# Substitutions in a nanobody against carbonic anhydrase

The target is carbonic anhydrase from Candidatus Sungbacteria.

Target sequence: MKIITTSLRGQHILASPSSLDHYTAQAFVLRCFDDRFYAAFKSFLKSQSITSLDHSSVAGGAKIIASPEKEGDRDFILREIEKSVMLHGTTRVMLFTHYDCGAYGGLVRFDGDEARQLAFHEKELSRAAGIIKERFPNLALETYFIDKEGIVRVK

Starting nanobody, numbered sequentially along the chain: QVQLQESGGGLVQPGGSLRLSCTASESDFRLAAMGWYRQISGKERELVARIVIGNGVADYSDSVKGRFTITRDNTKNTVYLQMNSLKRGDTAVYYCNAQVFSRGYLIDIWGQGTQVTVSS

Predicted complex (target, then binder):
């Protein structure tokens, strides 16, 4: 007969050890929390060999920088980027928005016009990029749009 | 104003060693990282080694891994670059760099540069 000892420390619902090693963040990443694009985002990280990152996921992604509902929301994300630099030595910022984003009103806002949607998101990403470049001029900056087929680098 | 005081460098034979140091003067700023970049004649400045002040993690270019070690002095704003097994290809001007936040803006501060020459 095996005696099973129960304790609060022995009651993990999932045993999954984590590394406690400190790291240098390869990027600070900001994307929308929309779950439809999570698999594409994970594939992107693998395709870029990104294994150590600081990650924020908020409604609208880069919208929180470009056109936040409140200015304090932008300030919050800018402080998170500062912390990523100070704590984890981030040298790169990656900003995302995506197709049919509810925070922007979805594709319906553009009357189903995918070209209008893309043009609008390009402007938003450009505005967010300008704000980041002003505050953090020595960080590499990349902007991306996630659509139905994958991820596009935006200039 | 933030200034970087650099020391070390000089002429050494292949296989030799040198130690560079760099101190950031105190001012109204928050120090995020320090390190060295080098400029080989005719080329752009390239990263050599960088250490994050907040967590002590160091990054190295592939060309110097295992030969160079960057460390920080926990009592000052000083970093050291120990350069071992020097090669002729390491001949360059080495610039100390500090990344600082000043009033919420991230800026780079550069030293004047230190010549390292590896020659027999």
């Amino acid at each position: 007969m095996k005696i099973i000892t129960t304790s609060l420390r022995g009651q993990h619902i999932l045993a999954s050890p984590s590394s406690l090693d400190h790291y240098t963040a390869q990027a600070f990443v900001l994307r929308c929390f929309d779950d439809r694009f999570y698999a594409a985002f994970k594939s992107f990280l693998k395709s870029q060999s990104i294994t150590s990152l600081d990650h924020s996921s908020v409604a609208g992604g880069a919208k929180i920088i470009a056109s936040p509902e409140k200015e304090g929301d932008r300030d919050f994300i800018l402080r998170e980027i500062e912390k990523s630099v100070m704590l984890h030595g981030t040298t790169r910022v990656m900003l995302f928005t995506h197709y049919d984003c509810g925070a922007y009103g979805g594709l319906v806002r553009f009357d189903g016009d995918e070209a209008r949607q893309l043009a609008f998101h390009e402007k938003e990403l450009s505005r967010a990029a300008g704000i980041i470049k002003e505050r953090f001029p020595n960080l590499a900056l990349e902007t991306y749009f996630i659509d139905k087929e994958g991820i596009v680098r935006v200039k | 104003q933030v200034q970087l005081q650099e020391s070390g460098g000089g002429l050494v034979q292949p296989g030799g060693s040198l130690r560079l140091s760099c101190t950031a003067s105190e001012s109204d700023f928050r120090l995020a990282a320090m390190g060295w970049y080098r400029q080989i004649s005719g080329k752009e400045r390239e990263l050599v080694a960088r250490i994050v002040i907040g967590n002590g993690v160091a990054d190295y270019s592939d060309s110097v891994k295992g030969r160079f070690t960057i460390t920080r002095d926990n009592t000052k704003n000083t970093v050291y670059l120990q350069m071992n097994s020097l090669k002729r290809g390491d001949t360059a001007v080495y610039y100390c760099n500090a990344q600082v936040f000043s009033r919420g803006y991230l800026i780079d501060i550069w030293g004047q540069g230190t010549q390292v020459t590896v020659s027999s």

Every structure and every change in binding described here is a computed prediction, not a measurement.

1. Q: The binder's Ala33, in CDR1, has no lasting contact with the target. What does Ala33 to Val do? A: The design comes out far ahead of the start in the prediction and becomes the incumbent. Val33 only grazes the target's Gly89, while the binder's Val57 gains contact with target Thr24. The branched side chain may help by settling the neighbouring binder surface.

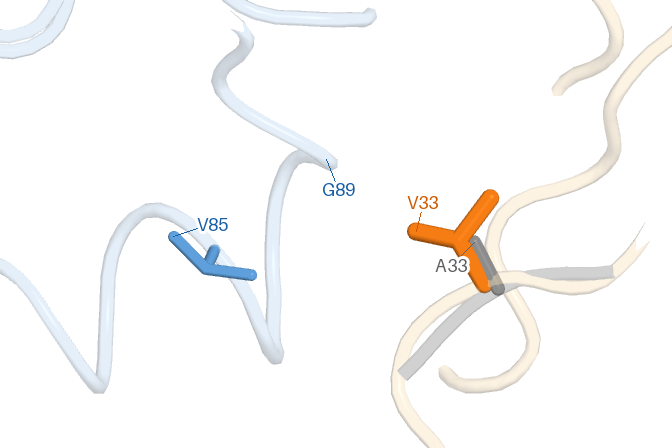
Ala33 to Val is shown with target Val85 and Gly89, with the old side chain gray, the new one orange and target residues blue. These views use one predicted model apiece and draw its polar contacts as dashes; the text follows the consensus of the predictions, so the two can differ.

2. Q: In CDR3, the binder's Phe101 rests against the target's Glu82, Val85, Met86 and Phe136. How does Phe101 to Tyr fare? A: It falls far behind the incumbent in the prediction, so Phe101 stays. No reliable bound arrangement emerges. One possibility is that this largely nonpolar site cannot accommodate the added hydroxyl.

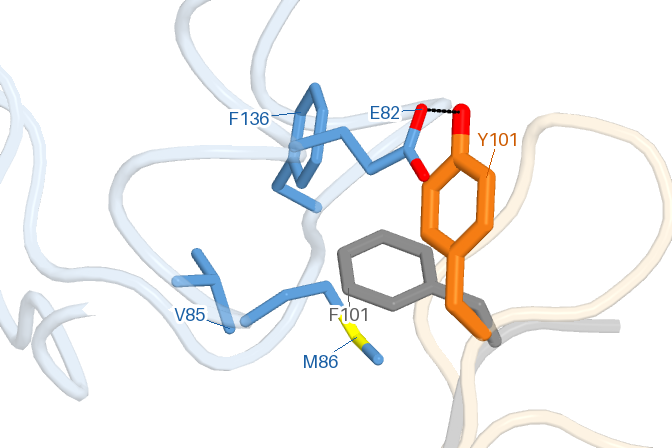
Phe101 to Tyr is shown with target Glu82, Val85, Met86 and Phe136.

3. Q: Leu106 in CDR3 nestles among target Val85, Phe136, Asn138 and Leu139, and shares a backbone hydrogen bond with target Arg135. What follows from Leu106 to Val? A: The prediction puts this design far behind, and leucine is kept. The complex cannot be placed with confidence, but the shorter valine plausibly fails to fill this hydrophobic patch.

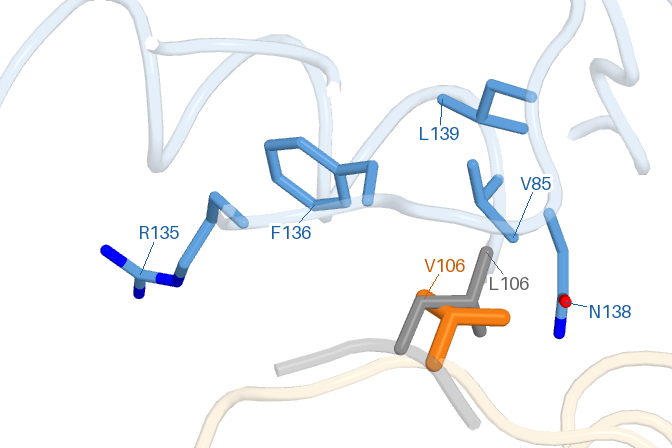
Leu106 to Val appears with target Val85, Arg135, Phe136, Asn138 and Leu139.

4. Q: Arg30 in CDR1 forms a salt bridge with target Glu82 and leans on Met86, while Asp108 in CDR3 hydrogen bonds to target Asn138. What about Arg30 to Tyr with Asp108 to Arg? A: The pair comes out far behind in the prediction and is dropped. Tyr30 still meets Met86, Arg108 merely brushes Asn138, and binder Gly104 gains a backbone hydrogen bond to target Arg135. Losing the original polar pairings probably hurts, though their shares cannot be separated.

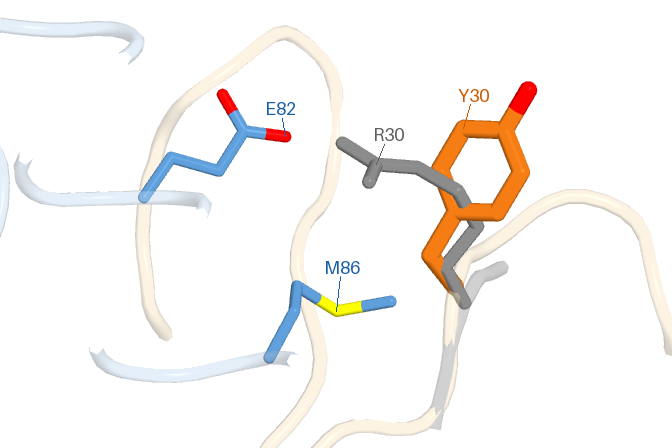
Arg30 to Tyr is drawn beside target Glu82 and Met86.

5. Q: In CDR1, Leu31 skims target Met86, and Ala32 sits against target Val85 and Met86. How do Leu31 to Tyr and Ala32 to Tyr do together? A: They land far behind in the prediction, and neither is kept. There is no dependable model of the complex. A ring may be too bulky where alanine meets the target helix, but either substitution could be responsible.

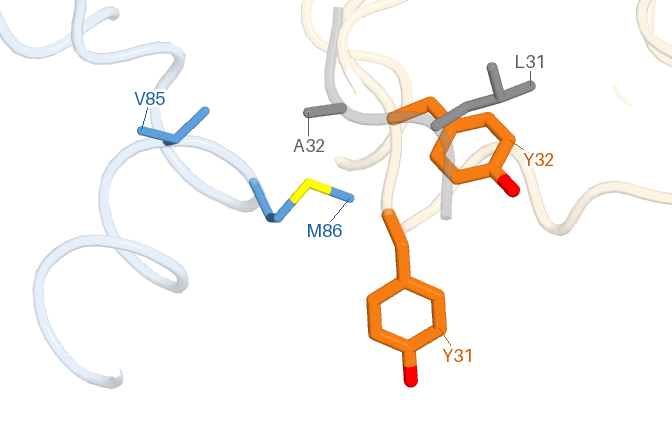
Ala32 to Tyr and Leu31 to Tyr appear with target Val85 and Met86.

6. Q: The binder's Val33 grazes target Gly89, and Val57 in CDR2 lies along target His22, Tyr23 and Thr24. What comes of Val33 to Ser with Val57 to Gln? A: Both valines stay, as the design is far behind in the prediction. Ser33 has no stable contact and Gln57 only skims His22 and Thr24, although binder Gly54 gains a backbone hydrogen bond with target Met86. The polar replacements seem to sacrifice useful packing.

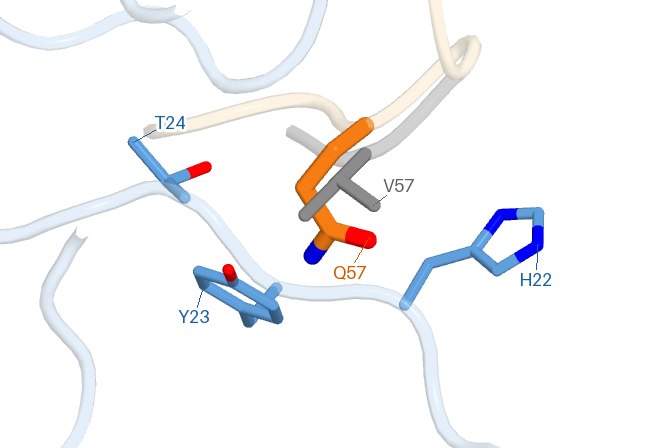
Val57 to Gln is shown with target His22, Tyr23 and Thr24.

7. Q: Val100 in CDR3 makes no regular contact with the target. Does Val100 to Ile matter? A: It comes out about level in the prediction, and the incumbent stands. Ile100 does not engage the target either, which probably explains why the extra carbon changes little.

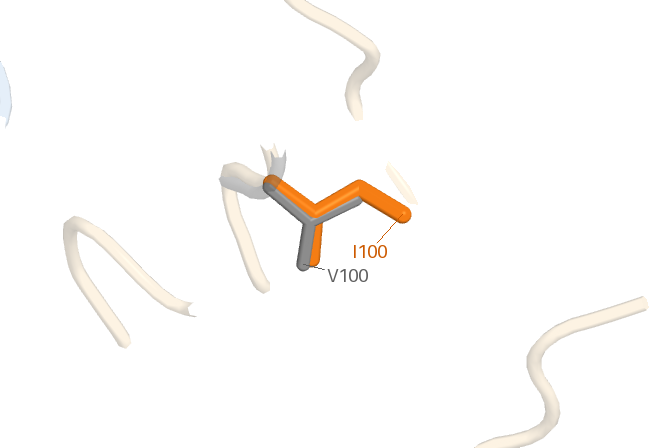
Val100 to Ile is shown with no target residue near enough to draw.

8. Q: The binder's Phe101 contacts target Glu82, Val85, Met86 and Phe136. What happens with Phe101 to Met? A: The prediction has the two designs roughly even, and phenylalanine remains. Met101 loses Val85 but keeps the other contacts, suggesting that a flexible nonpolar chain can stand in for the ring.

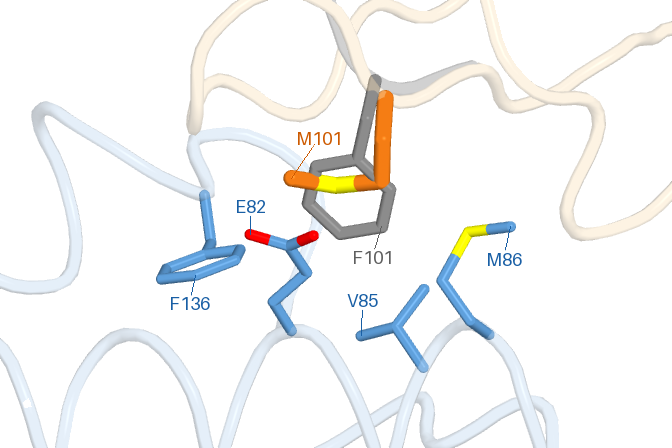
Phe101 to Met appears with target Glu82, Val85, Met86 and Phe136.

9. Q: Phe29 in CDR1 has no lasting target contact, and Ile107 in CDR3 just reaches target Asn138. What do Phe29 to Tyr and Ile107 to His bring? A: This design comes out ahead in the prediction, and both substitutions enter the incumbent. Tyr29 still has no stable contact and His107 still only brushes Asn138, so the contacts do not explain the gain.

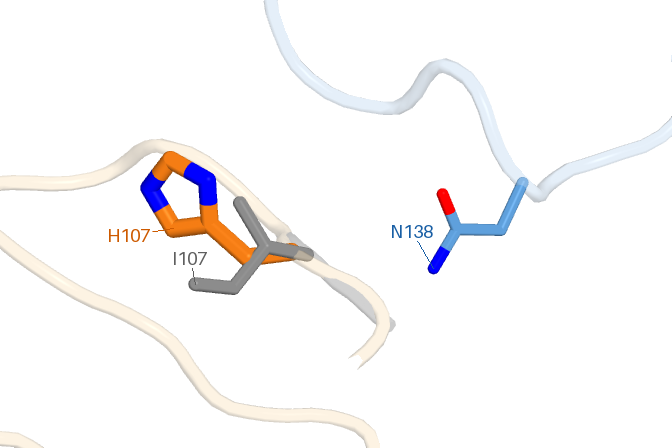
Ile107 to His is drawn beside target Asn138.

10. Q: The binder's Arg30 pairs with target Glu82 and touches Met86, while Tyr105 in CDR3 lies against target Glu134 and Arg135. How does Arg30 to Tyr fare with Tyr105 to Asp? A: In the prediction it ends far behind, and the incumbent is unchanged. No trustworthy pose is found. Removing a salt bridge and an aromatic contact together may leave too little support.

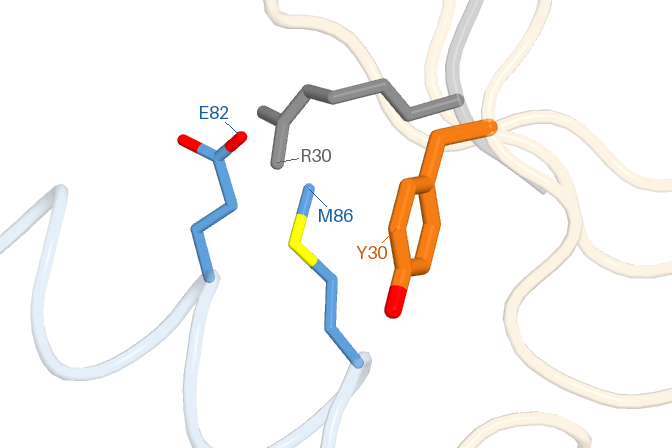
Arg30 to Tyr is shown with target Glu82 and Met86.

11. Q: Gly104 in CDR3 lightly touches target Glu82, Arg135 and Phe136. What is the effect of Gly104 to Asp? A: The design comes out behind in the prediction, so glycine stays. Asp104 brings its negative charge close to that of Glu82, and repulsion is the likely cost.

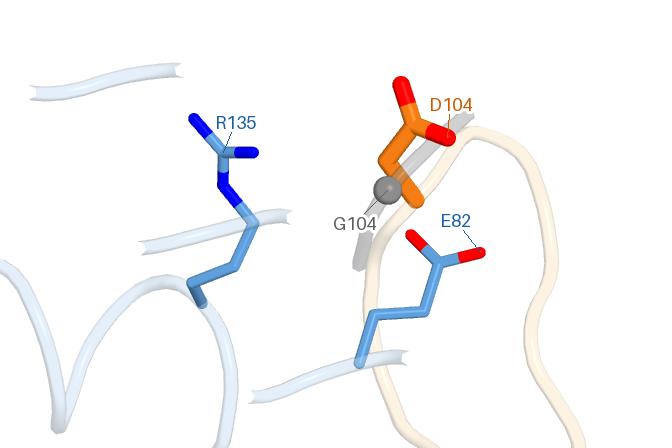
Gly104 to Asp appears with target Glu82 and Arg135.

12. Q: The binder's Leu31 skims target Met86, and its Val33 grazes target Val85 and Gly89. What about Leu31 to Tyr with Val33 to Gln? A: The prediction leaves the pair far behind, and it is discarded. Tyr31 still skims Met86, but Gln33 has no stable contact. Binder Arg30 and Asp108 lose their packing against Met86 and target Asn138 respectively, while binder Arg50, Gly54 and Asn55 gain contacts. This suggests that the nanobody shifts into a poorer fit.

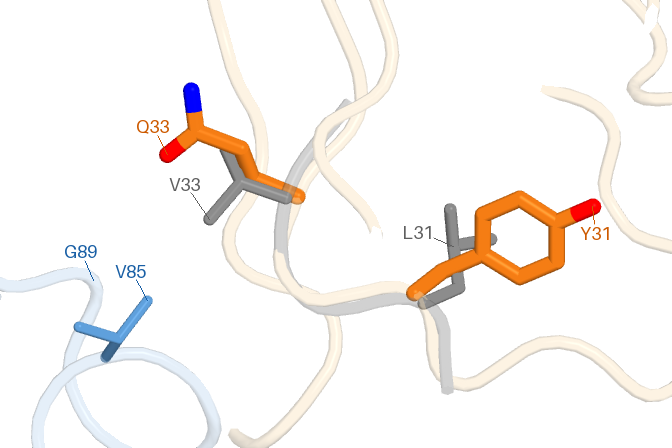
Leu31 to Tyr and Val33 to Gln are shown with target Val85 and Gly89.

13. Q: The binder's Phe101 covers target Glu82, Val85, Met86 and Phe136, and its Gly104 brushes target Glu82, Arg135 and Phe136. Where do Phe101 to Leu and Gly104 to Tyr lead? A: They come out far behind in the prediction and are not retained. Leu101 loses Val85 and Phe136, while Tyr104 settles against Arg135. Reduced hydrophobic contact, lost glycine flexibility or both may be responsible.

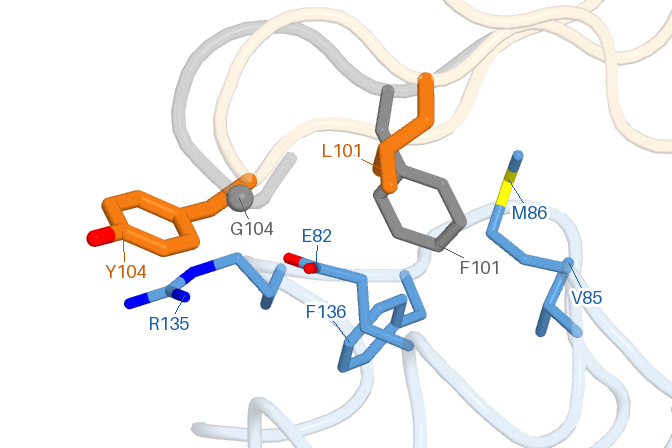
Phe101 to Leu and Gly104 to Tyr appear with target Glu82, Val85, Met86, Arg135 and Phe136.

14. Q: Asn55 in CDR2 hydrogen bonds to the backbone of target Tyr23 and Leu87. What does Asn55 to Tyr change? A: The design is about level with the incumbent in the prediction, so asparagine stays. Tyr55 lies against target His22, Leu87 and His88, and this packing apparently offsets the lost hydrogen bonds.

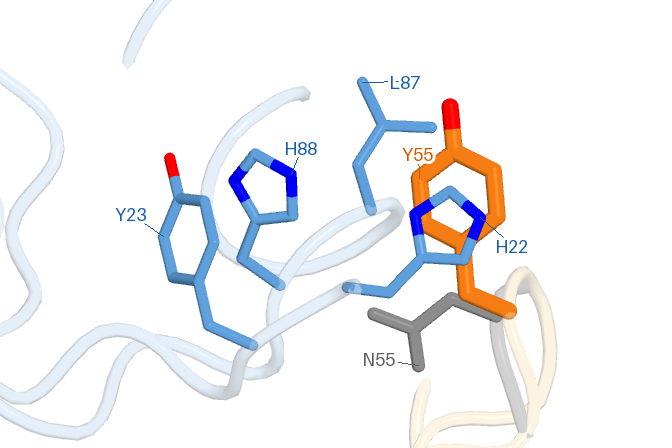
Asn55 to Tyr is drawn with target His22, Tyr23, Leu87 and His88.

15. Q: Gly54 in CDR2 just reaches target Met86, and Ser102 in CDR3 has no regular target contact. How do Gly54 to Ala and Ser102 to Ile fare? A: The prediction puts them ahead, and both join the incumbent. Ala54 rests against target Leu87, while Ile102 finds no stable partner. The new nonpolar contact is a plausible reason, but neither substitution is tested alone.

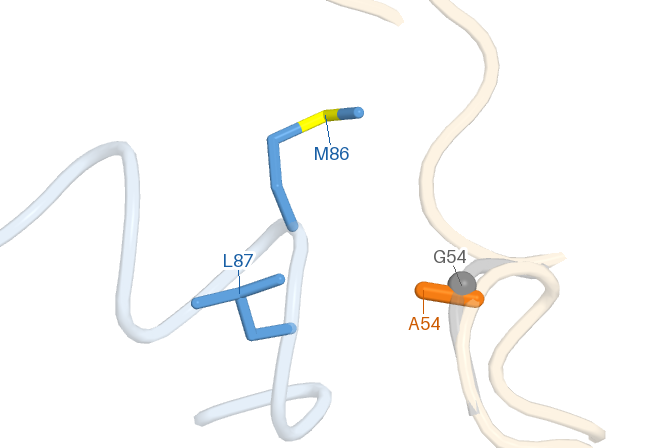
Gly54 to Ala is shown with target Met86 and Leu87.

16. Q: The binder's Tyr105 lies against target Glu134 and Arg135. What does Tyr105 to Asp do by itself? A: It comes out far behind in the prediction, and tyrosine is kept. Asp105 forms a salt bridge with Arg135, but the ring's packing is gone. A charge pair that must compete with water may be worth less than that broad contact.

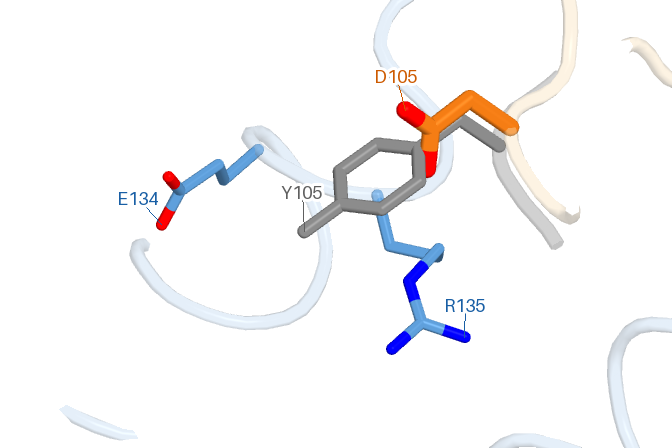
Tyr105 to Asp appears with target Glu134 and Arg135.

17. Q: The binder's Val57 meets target His22, Tyr23 and Thr24, and its Tyr105 meets target Glu134 and Arg135. What results from Val57 to Leu with Tyr105 to Gln? A: The design falls behind in the prediction, leaving the incumbent in place. Leu57 loses Thr24, while Gln105 hydrogen bonds to the backbone of Glu134 and stays against Arg135. A poorer fit at either position could account for the result.

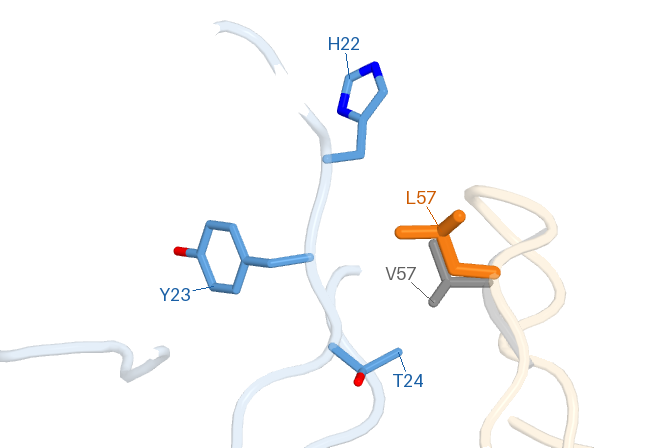
Val57 to Leu is drawn with target His22, Tyr23 and Thr24.

The best overall is design 15, which carries Phe29 to Tyr, Ala33 to Val, Gly54 to Ala, Ser102 to Ile and Ile107 to His. It comes out far ahead of the start in the prediction, with a confidently modelled interface.

Final sequence: QVQLQESGGGLVQPGGSLRLSCTASESDYRLAVMGWYRQISGKERELVARIVIANGVADYSDSVKGRFTITRDNTKNTVYLQMNSLKRGDTAVYYCNAQVFIRGYLHDIWGQGTQVTVSS

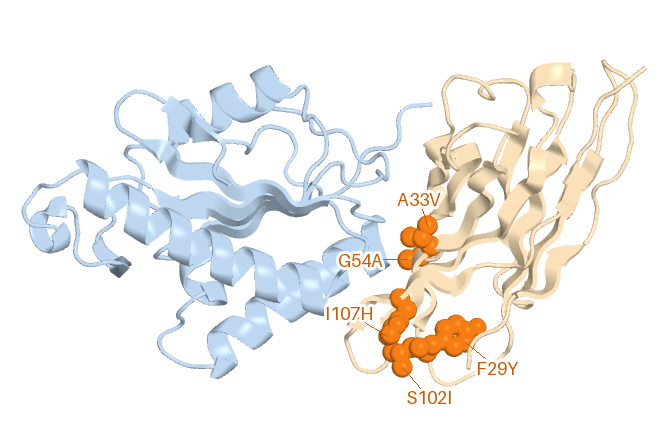
The whole final complex is shown with the target pale blue, the binder pale orange and the side chains that differ from the start as orange spheres.

Against this target, the predictions favor nonpolar cover over its Val85, Met86, Phe136 and Leu139, supplied by phenylalanine or methionine at binder position 101 and leucine at 106. They also favor the binder's Tyr105 against target Glu134 and Arg135, and valine at binder position 33. Binder position 55 accepts either asparagine's hydrogen bonds or tyrosine's packing.

On the less certain evidence of paired substitutions, the predictions favor compact nonpolar side chains at binder positions 32, 54 and 57, along with the binder's Arg30 facing target Glu82 and its Asp108 facing target Asn138.

In the binder, they disfavor a hydroxyl on the ring at 101, shortening 106 to valine, and aspartate at 104 or 105. Designs that combine tyrosines at 31 and 32, or include a polar residue at 33, are also predicted to fare poorly.